User: The site on this DUF3828 domain-containing protein from Acinetobacter mixes oily and aromatic side chains with charged ones, across both helix and loop. How can a minibinder cover the greasy parts while keeping the polar groups satisfied?

The target is: MKLIIFICALFAVSNSFAESNPSFEDQYYRLLTKYIEAQTQGSDVYRYSDGSEVTNPADKIKIQAERDCKTWRANKAFTAHIVDNFKAYEASKDKPFFIKASKAEWTKDLKDLDDKLNNSENSCQ

The starting binder is: SEEMIEEIVDEIIEEVKEELGVEEELPEEMREDMLEAFKYFQSKLEDPDDPEKIEEIRKRLTGETKFAVQEDIAAKAEGRPSRFRRGRQ

Co-folded model of the target and the binder:
């Protein structure tokens, strides 16, 4: 019985070591990249998966709504990482491409993003 | 190599300037940030010379640089410090 617990704990440690826990900075850059990618995926030309152009107005509205939700989710993940790890953020803020803001500013941004995502009119749920 | 990194960064700078219509030189601090960021991303690679991975770093750095330049432009237009260059204590 105690051997099984030890094996499970050893396996859990091995998984953490094998998968490499990214530092706060690694995760910051990963989430920033995903946010930038979501923000720039927008185009005034909408296409279905087969490459054909979307001309149906209702389909365009739906696609744009999904793009907006994707951008807000990516921004929320990025902003939440900063708020949840603010000590690490403050220690790292001299790194290249770190956005500078107070905890209060980041927290307000996070609330505003939550409000957008929870607003039923945006259909992000 | 550092020569390769500098060449890539200079190419990105020219691409960003052309795309955003910027004629003036980017701040020297931004060029230094780009060099440091490239080295950071490259240091995470199993093979730092893998051409596919180098291209991924180039695309990432291009996006980050455009984002920073756009923020600098917006901040100047609004009469506020850029969020990438906001004052330090």
């Amino acid at each position: 019985m105690k051997l099984i617990i030890f094996i499970c704990a050893l396996f859990a440690v091995s998984n953490s070591f094998a998968e490499s826990n990214p530092s706060f900075e690694d995760q910051y850059y990963r989430l920033l990249t995903k946010y930038i990618e979501a923000q720039t995926q927008g185009s005034d030309v909408y296409r279905y998966s087969d490459g054909s152009e979307v001309t149906n107005p209702a389909d365009k509205i739906k696609i744009q709504a999904e793009r907006d939700c994707k951008t807000w989710r990516a921004n929320k993940a990025f902003t939440a990482h900063i708020v949840d790890n603010f000590k690490a953020y403050e220690a790292s803020k001299d790194k290249p491409f770190f956005i500078k803001a107070s905890k209060a500013e980041w927290t307000k941004d996070l609330k505003d993003l939550d409000d957008k995502l929870n607003n039923s009119e945006n259909s992000c749920q | 190599s550092e020569e390769m990194i500098e060449e890539i960064v200079d190419e990105i700078i020219e691409e960003v300037k052309e795309e955003l219509g910027v004629e003036e030189e980017l701040p020297e601090e931004m060029r230094e940030d780009m060099l440091e960021a490239f080295k950071y991303f490259q240091s995470k690679l199993e093979d730092p010379d893998d051409p596919e991975k180098i291209e991924e770093i180039r695309k990432r750095l291009t996006g980050e640089t455009k984002f920073a330049v756009q923020e600098d432009i917006a901040a100047k237009a609004e009469g506020r410090p850029s969020r990438f260059r906001r004052g330090r204590q």

Expert: It begins with two helices and a loop against the site. Its second helix meets the target's Asp26, Tyr29, Pro96 and Phe97, its third meets Leu32, Tyr35, Ile36 and Phe97, and the loop runs along Phe97 to Lys100. All structures and outcomes here are computed from models of the interface, not measured. Each variant is compared with the running best, initially the starting binder.

User: What does F67N do, in the third helix?

Expert: The calculation strongly disfavors it. Phe67 rests against the target's Leu32, Tyr35 and Ile36, whereas with asparagine the binder cannot be placed reliably. A small polar amide is probably poor cover for that hydrophobic patch.

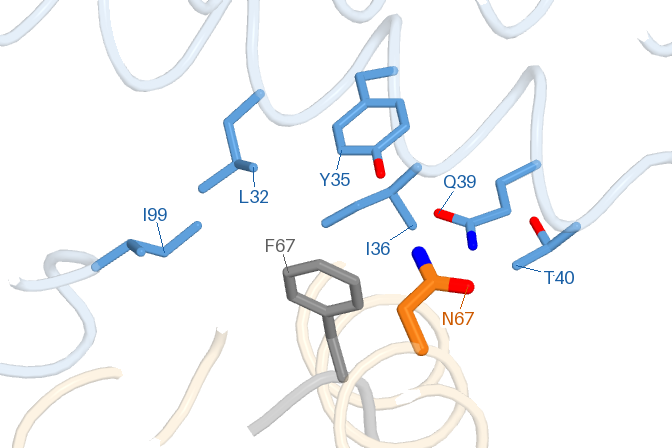
F67N is shown with the old side chain gray, the new one orange, and target residues including Leu32, Tyr35 and Ile36 blue. In every panel, a dashed line is a polar contact in that particular model; the text follows the consensus of the predictions, so the two can differ.

User: And L61F, on the same helix?

Expert: It is heavily disfavored. Leu61 lies against the target's Phe97, and the variant has no dependable binding geometry. Both side chains are hydrophobic, so the ring's size or shape may be the difficulty.

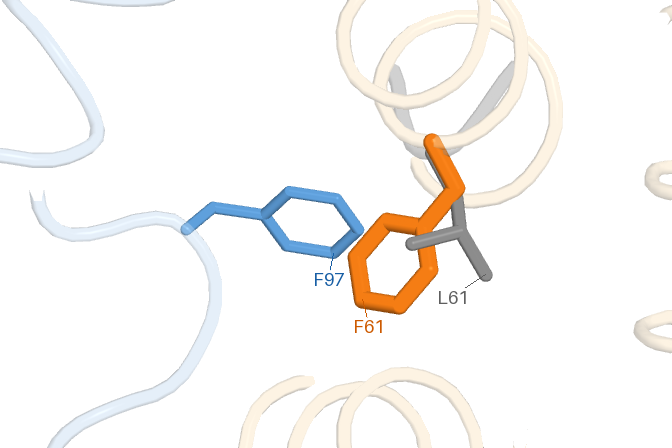
L61F is overlaid on the earlier pose beside target Phe97.

User: What about F41L, in the second helix?

Expert: This too is strongly disfavored. Phe41 meets the target's Tyr29, and leucine leaves the binder's placement uncertain. That suggests the contact benefits from a broad aromatic face.

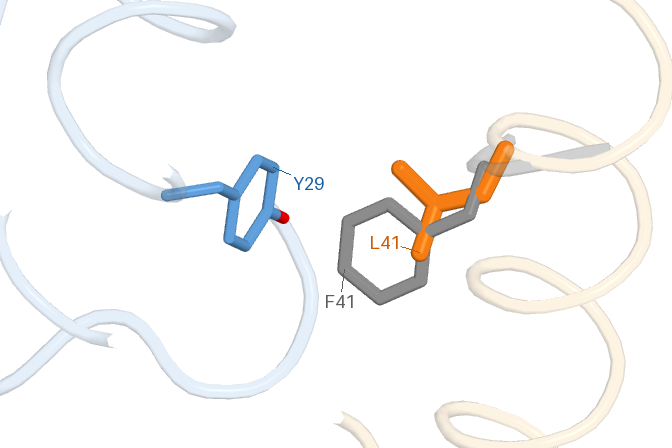
F41L is overlaid on the earlier pose beside target Tyr29.

User: How does the loop replacement R86L fare?

Expert: The calculation disfavors it. Arg86 only grazes the target's Lys100, yet no convincing arrangement emerges with leucine. So faint a contact does not explain the result.

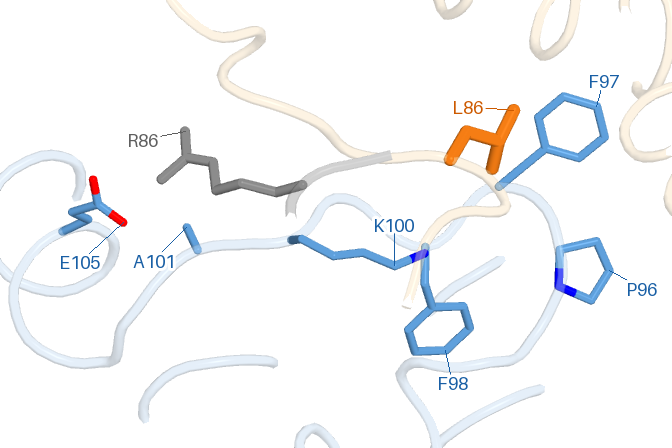
R86L is overlaid on the earlier pose near target Phe97, Lys100 and Glu105.

User: What happens with F67L?

Expert: It is disfavored, although leucine touches the same target residues, Leu32, Tyr35 and Ile36. In this design, the smaller side chain may cover them less fully than the ring does.

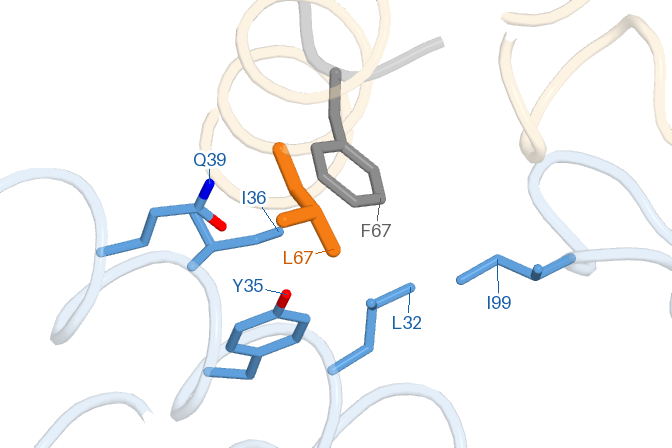
F67L appears with target Leu32, Tyr35 and Ile36.

User: And E36Y, in the second helix?

Expert: That variant is disfavored by a wide margin. The binder's Glu36 leans on the target's Pro96, and with tyrosine the docking becomes unreliable. Aromatic rings often stack well on proline, but here the added bulk or lost charge may outweigh that.

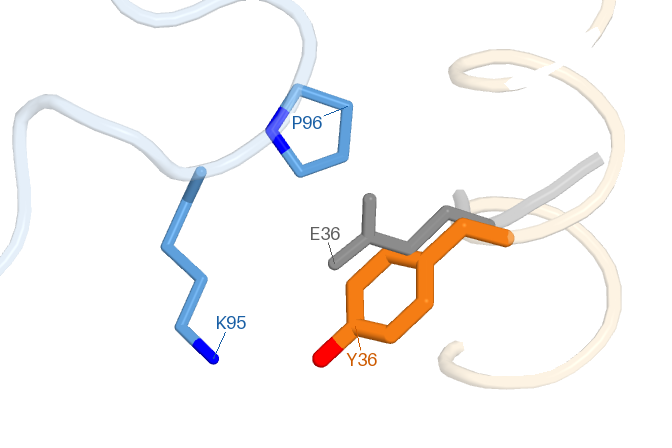
E36Y is overlaid on the earlier pose near target Lys95 and Pro96.

User: What does M34A do, along that helix?

Expert: The calculation favors it, and it becomes the running best. Met34 presses on the target's Phe97, while alanine hardly reaches it. Less bulk may let that ring settle more comfortably among the surrounding binder residues.

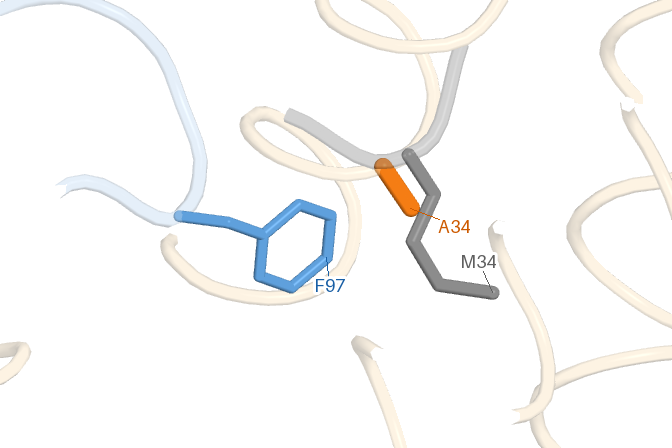
M34A appears beside target Phe97.

User: With Ala34 carried forward, what about K17R in the first helix?

Expert: It is disfavored, despite preserving the positive charge. Neither lysine nor arginine keeps a consistent contact with the target, so the interface offers no explanation.

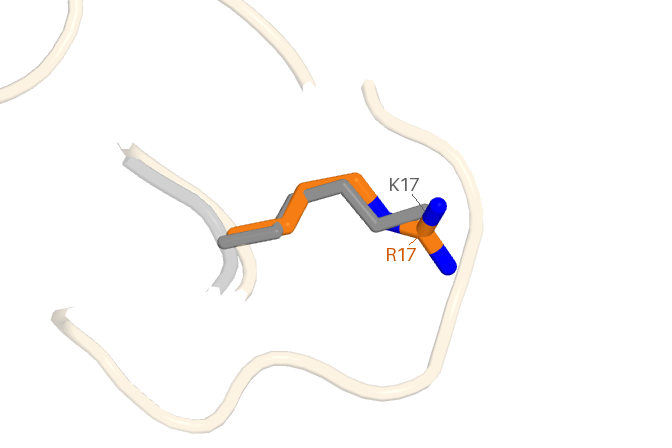
K17R is shown with the old binder overlaid on the new pose and no target residue close enough to draw.

User: How does A34F compare?

Expert: It is strongly disfavored. Phenylalanine rests on the target's Phe97, which alanine only brushes, but the binder's Asp33 and Glu36 lose target Pro96, and its Tyr40 loses a hydrogen bond to target Asp26. The ring may wedge the second helix away, consistent with alanine also outperforming methionine.

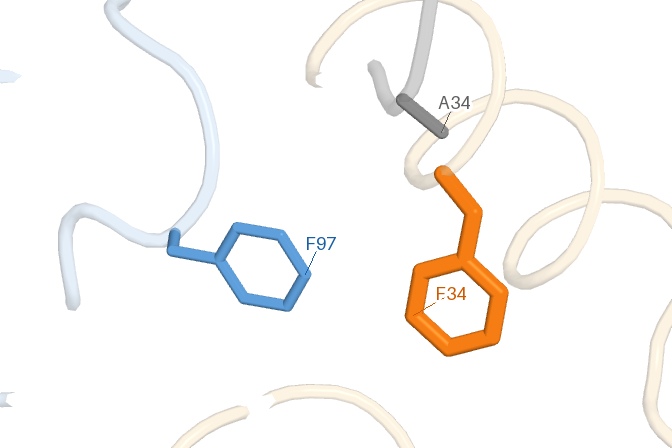
A34F appears beside target Phe97.

User: And R60N, in the third helix?

Expert: The calculation disfavors it. Arg60 skims the target's Thr33, whereas asparagine meets Tyr29 and the binder shifts. Binder residues Ala34, Tyr40 and Glu64 gain contact with target Phe97, Pro96 and Tyr29, respectively. However, Asp33 leaves target Pro96, and Tyr40 gives up both target Tyr29 and its hydrogen bond to Asp26. The gains apparently fail to repay those losses.

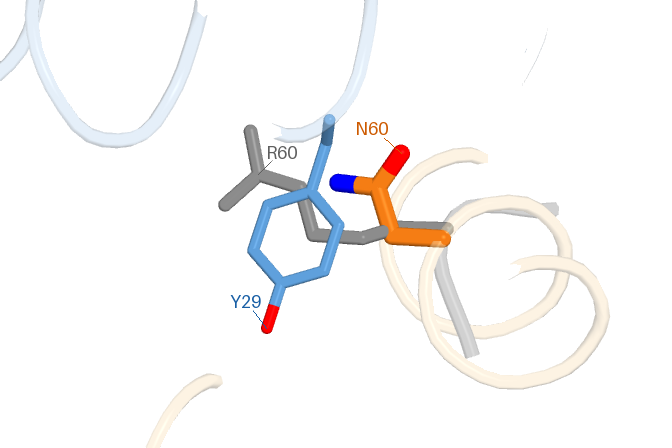
R60N appears near target Tyr29, with the old binder overlaid on the new pose.

User: What about R88S, in the binder's tail?

Expert: It is sharply disfavored. Arg88 lies along the target's Lys100, and serine yields no trustworthy placement. Arginine and lysine are both positive, but their long hydrocarbon stems can lie together, a contact that serine is probably too short to make.

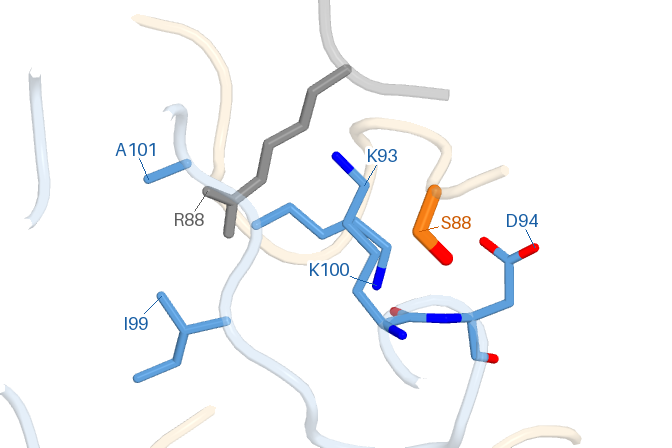
R88S is overlaid on the earlier pose near target Asp94, Ile99 and Lys100.

User: What does F67V do?

Expert: The calculation disfavors it strongly. In the running best, Phe67 covers the target's Tyr35 and Ile36, while with valine the complex is poorly defined. Valine is oily but probably lacks the reach, and its branching near the backbone is less suited to a helix.

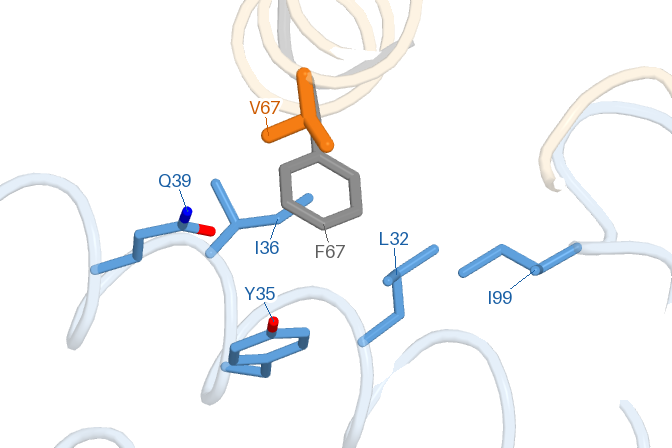
F67V is overlaid on the earlier pose near target Tyr35 and Ile36.

User: And E64M, one helical turn away?

Expert: It is strongly favored and joins Ala34 in the running best. Glu64 touches the target's Phe97. Methionine keeps that contact and extends to Tyr29, Leu32 and Ile36, while the binder's Arg60 settles against target Thr33. The likely benefit is that an uncharged side chain bridges the target's helix and loop, where burying a carboxylate would be costly.

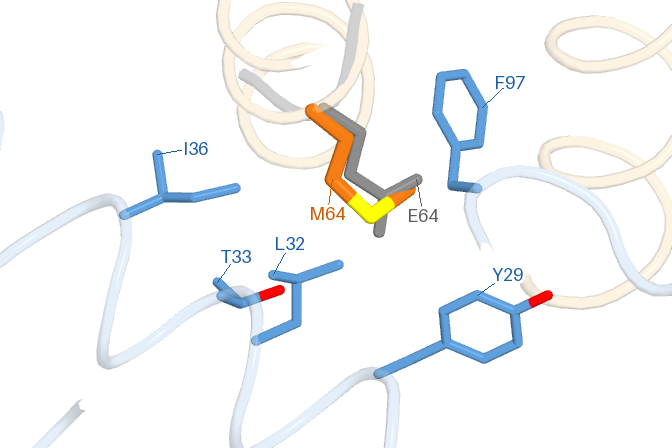
E64M appears among target Tyr29, Leu32, Thr33, Ile36 and Phe97.

User: How does F67L fare with Ala34 and Met64 present?

Expert: The calculation has no real preference, so Phe67 stays. The ring now touches the target's Tyr35, Ile36 and Gln39, while leucine retains only Ile36. The same replacement is disfavored in the starting binder, so perhaps Met64's coverage of the neighboring surface makes the ring less necessary.

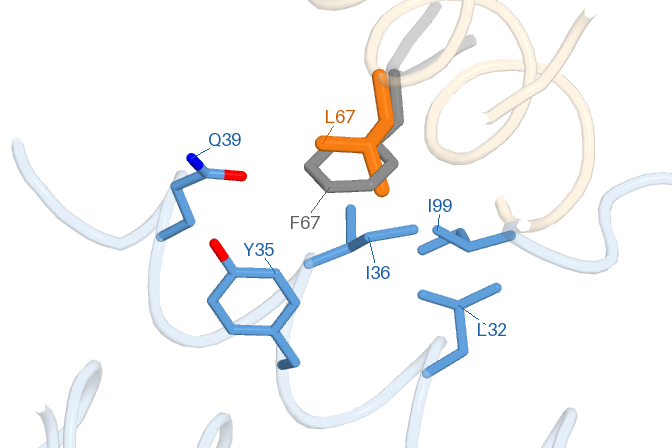
F67L appears with target Tyr35, Ile36 and Gln39.

User: What about M64L?

Expert: It comes out about even, and Met64 is retained. Leucine keeps the target's Leu32 and Phe97 but loses Tyr29 and Ile36. Hydrophobic character may therefore matter more here than methionine's full reach.

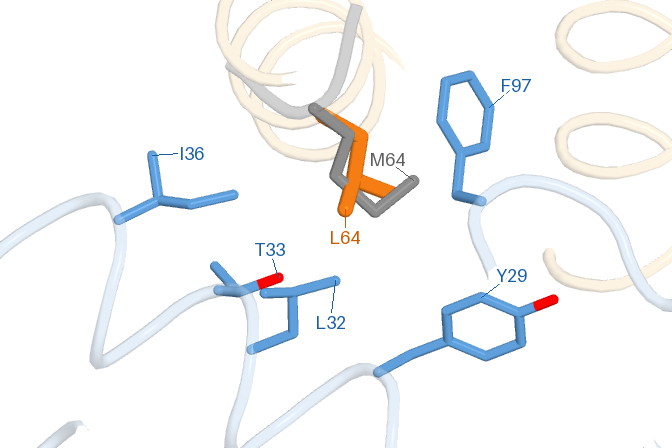
M64L appears among target Tyr29, Leu32, Ile36 and Phe97.

User: And L61F in this running best?

Expert: It is again strongly disfavored. Leu61 now only brushes the target's Phe97, and phenylalanine makes no lasting target contact. The binder's Tyr40 gains a hydrogen bond to target Glu25 and its Arg86 a salt bridge to target Glu105, but Met64 loses target Ile36. The ring may disturb how the binder's own helices fit together.

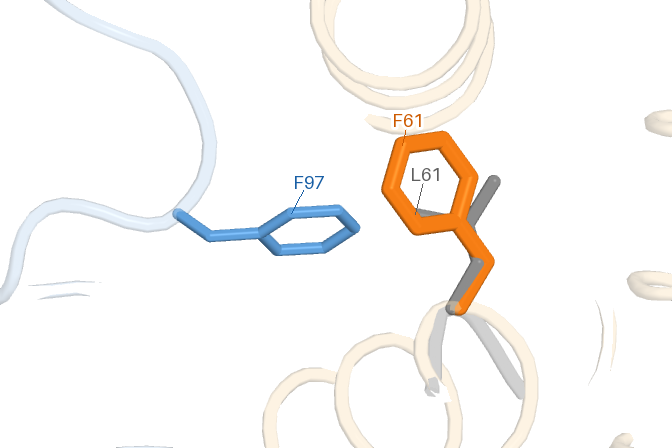
L61F appears beside target Phe97.

User: What happens with F67W?

Expert: The calculation disfavors it. Tryptophan keeps the target's Tyr35 and Ile36, loses Gln39, and adds Leu32 and Ile99. The larger ring reaches more widely but presumably fits less comfortably.

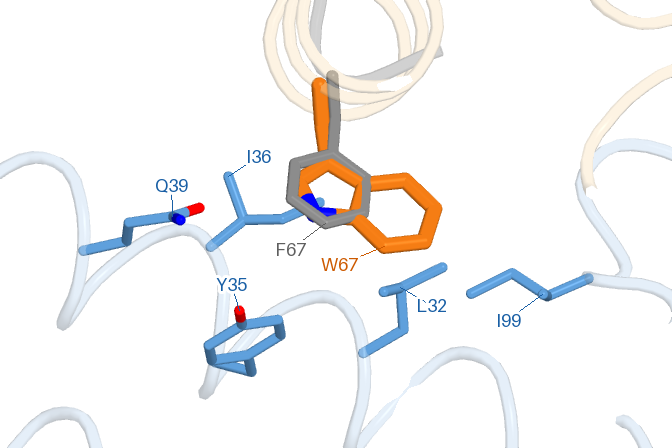
F67W appears among target Leu32, Tyr35, Ile36, Gln39 and Ile99.

User: Which design is best overall, and what does this target want from a binder?

Expert: The design carrying M34A and E64M is strongly favored over the start, and its interface is predicted with confidence.

Its sequence is: SEEMIEEIVDEIIEEVKEELGVEEELPEEMREDALEAFKYFQSKLEDPDDPEKIEEIRKRLTGMTKFAVQEDIAAKAEGRPSRFRRGRQ

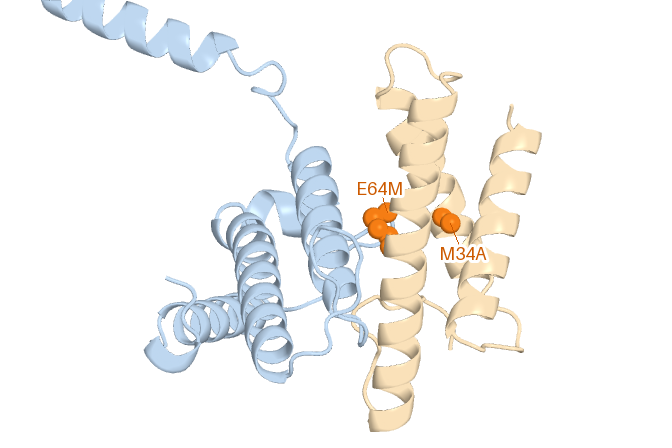
The whole complex shows the target in pale blue and the binder in pale orange, with M34A and E64M as orange spheres.

The predictions favor methionine or leucine at binder position 64, against the target's Leu32 and Phe97, and a small residue such as alanine at 34. At 67 they favor phenylalanine over target Tyr35 and Ile36, with leucine comparable in the improved design. They also support keeping aromatic Phe41 on target Tyr29, Leu61 near Phe97, Glu36 on Pro96, and the binder's Lys17, Arg60, Arg86 and Arg88.

Around that center, the modelled binder holds target Asp26 through a Tyr40 hydrogen bond and a Lys44 salt bridge. Its Phe84 covers target Phe97 to Ile99, while its Arg83 pairs backbones with Lys100 and forms a salt bridge with Asp109, though no replacement tests these binder residues.

The predictions argue against added aromatic bulk at binder positions 34, 36 and 61, and against a small polar, short branched or oversized side chain at 67. Overall, they favor hydrophobic side chains sized to the available space, with the polar contacts at the rim intact.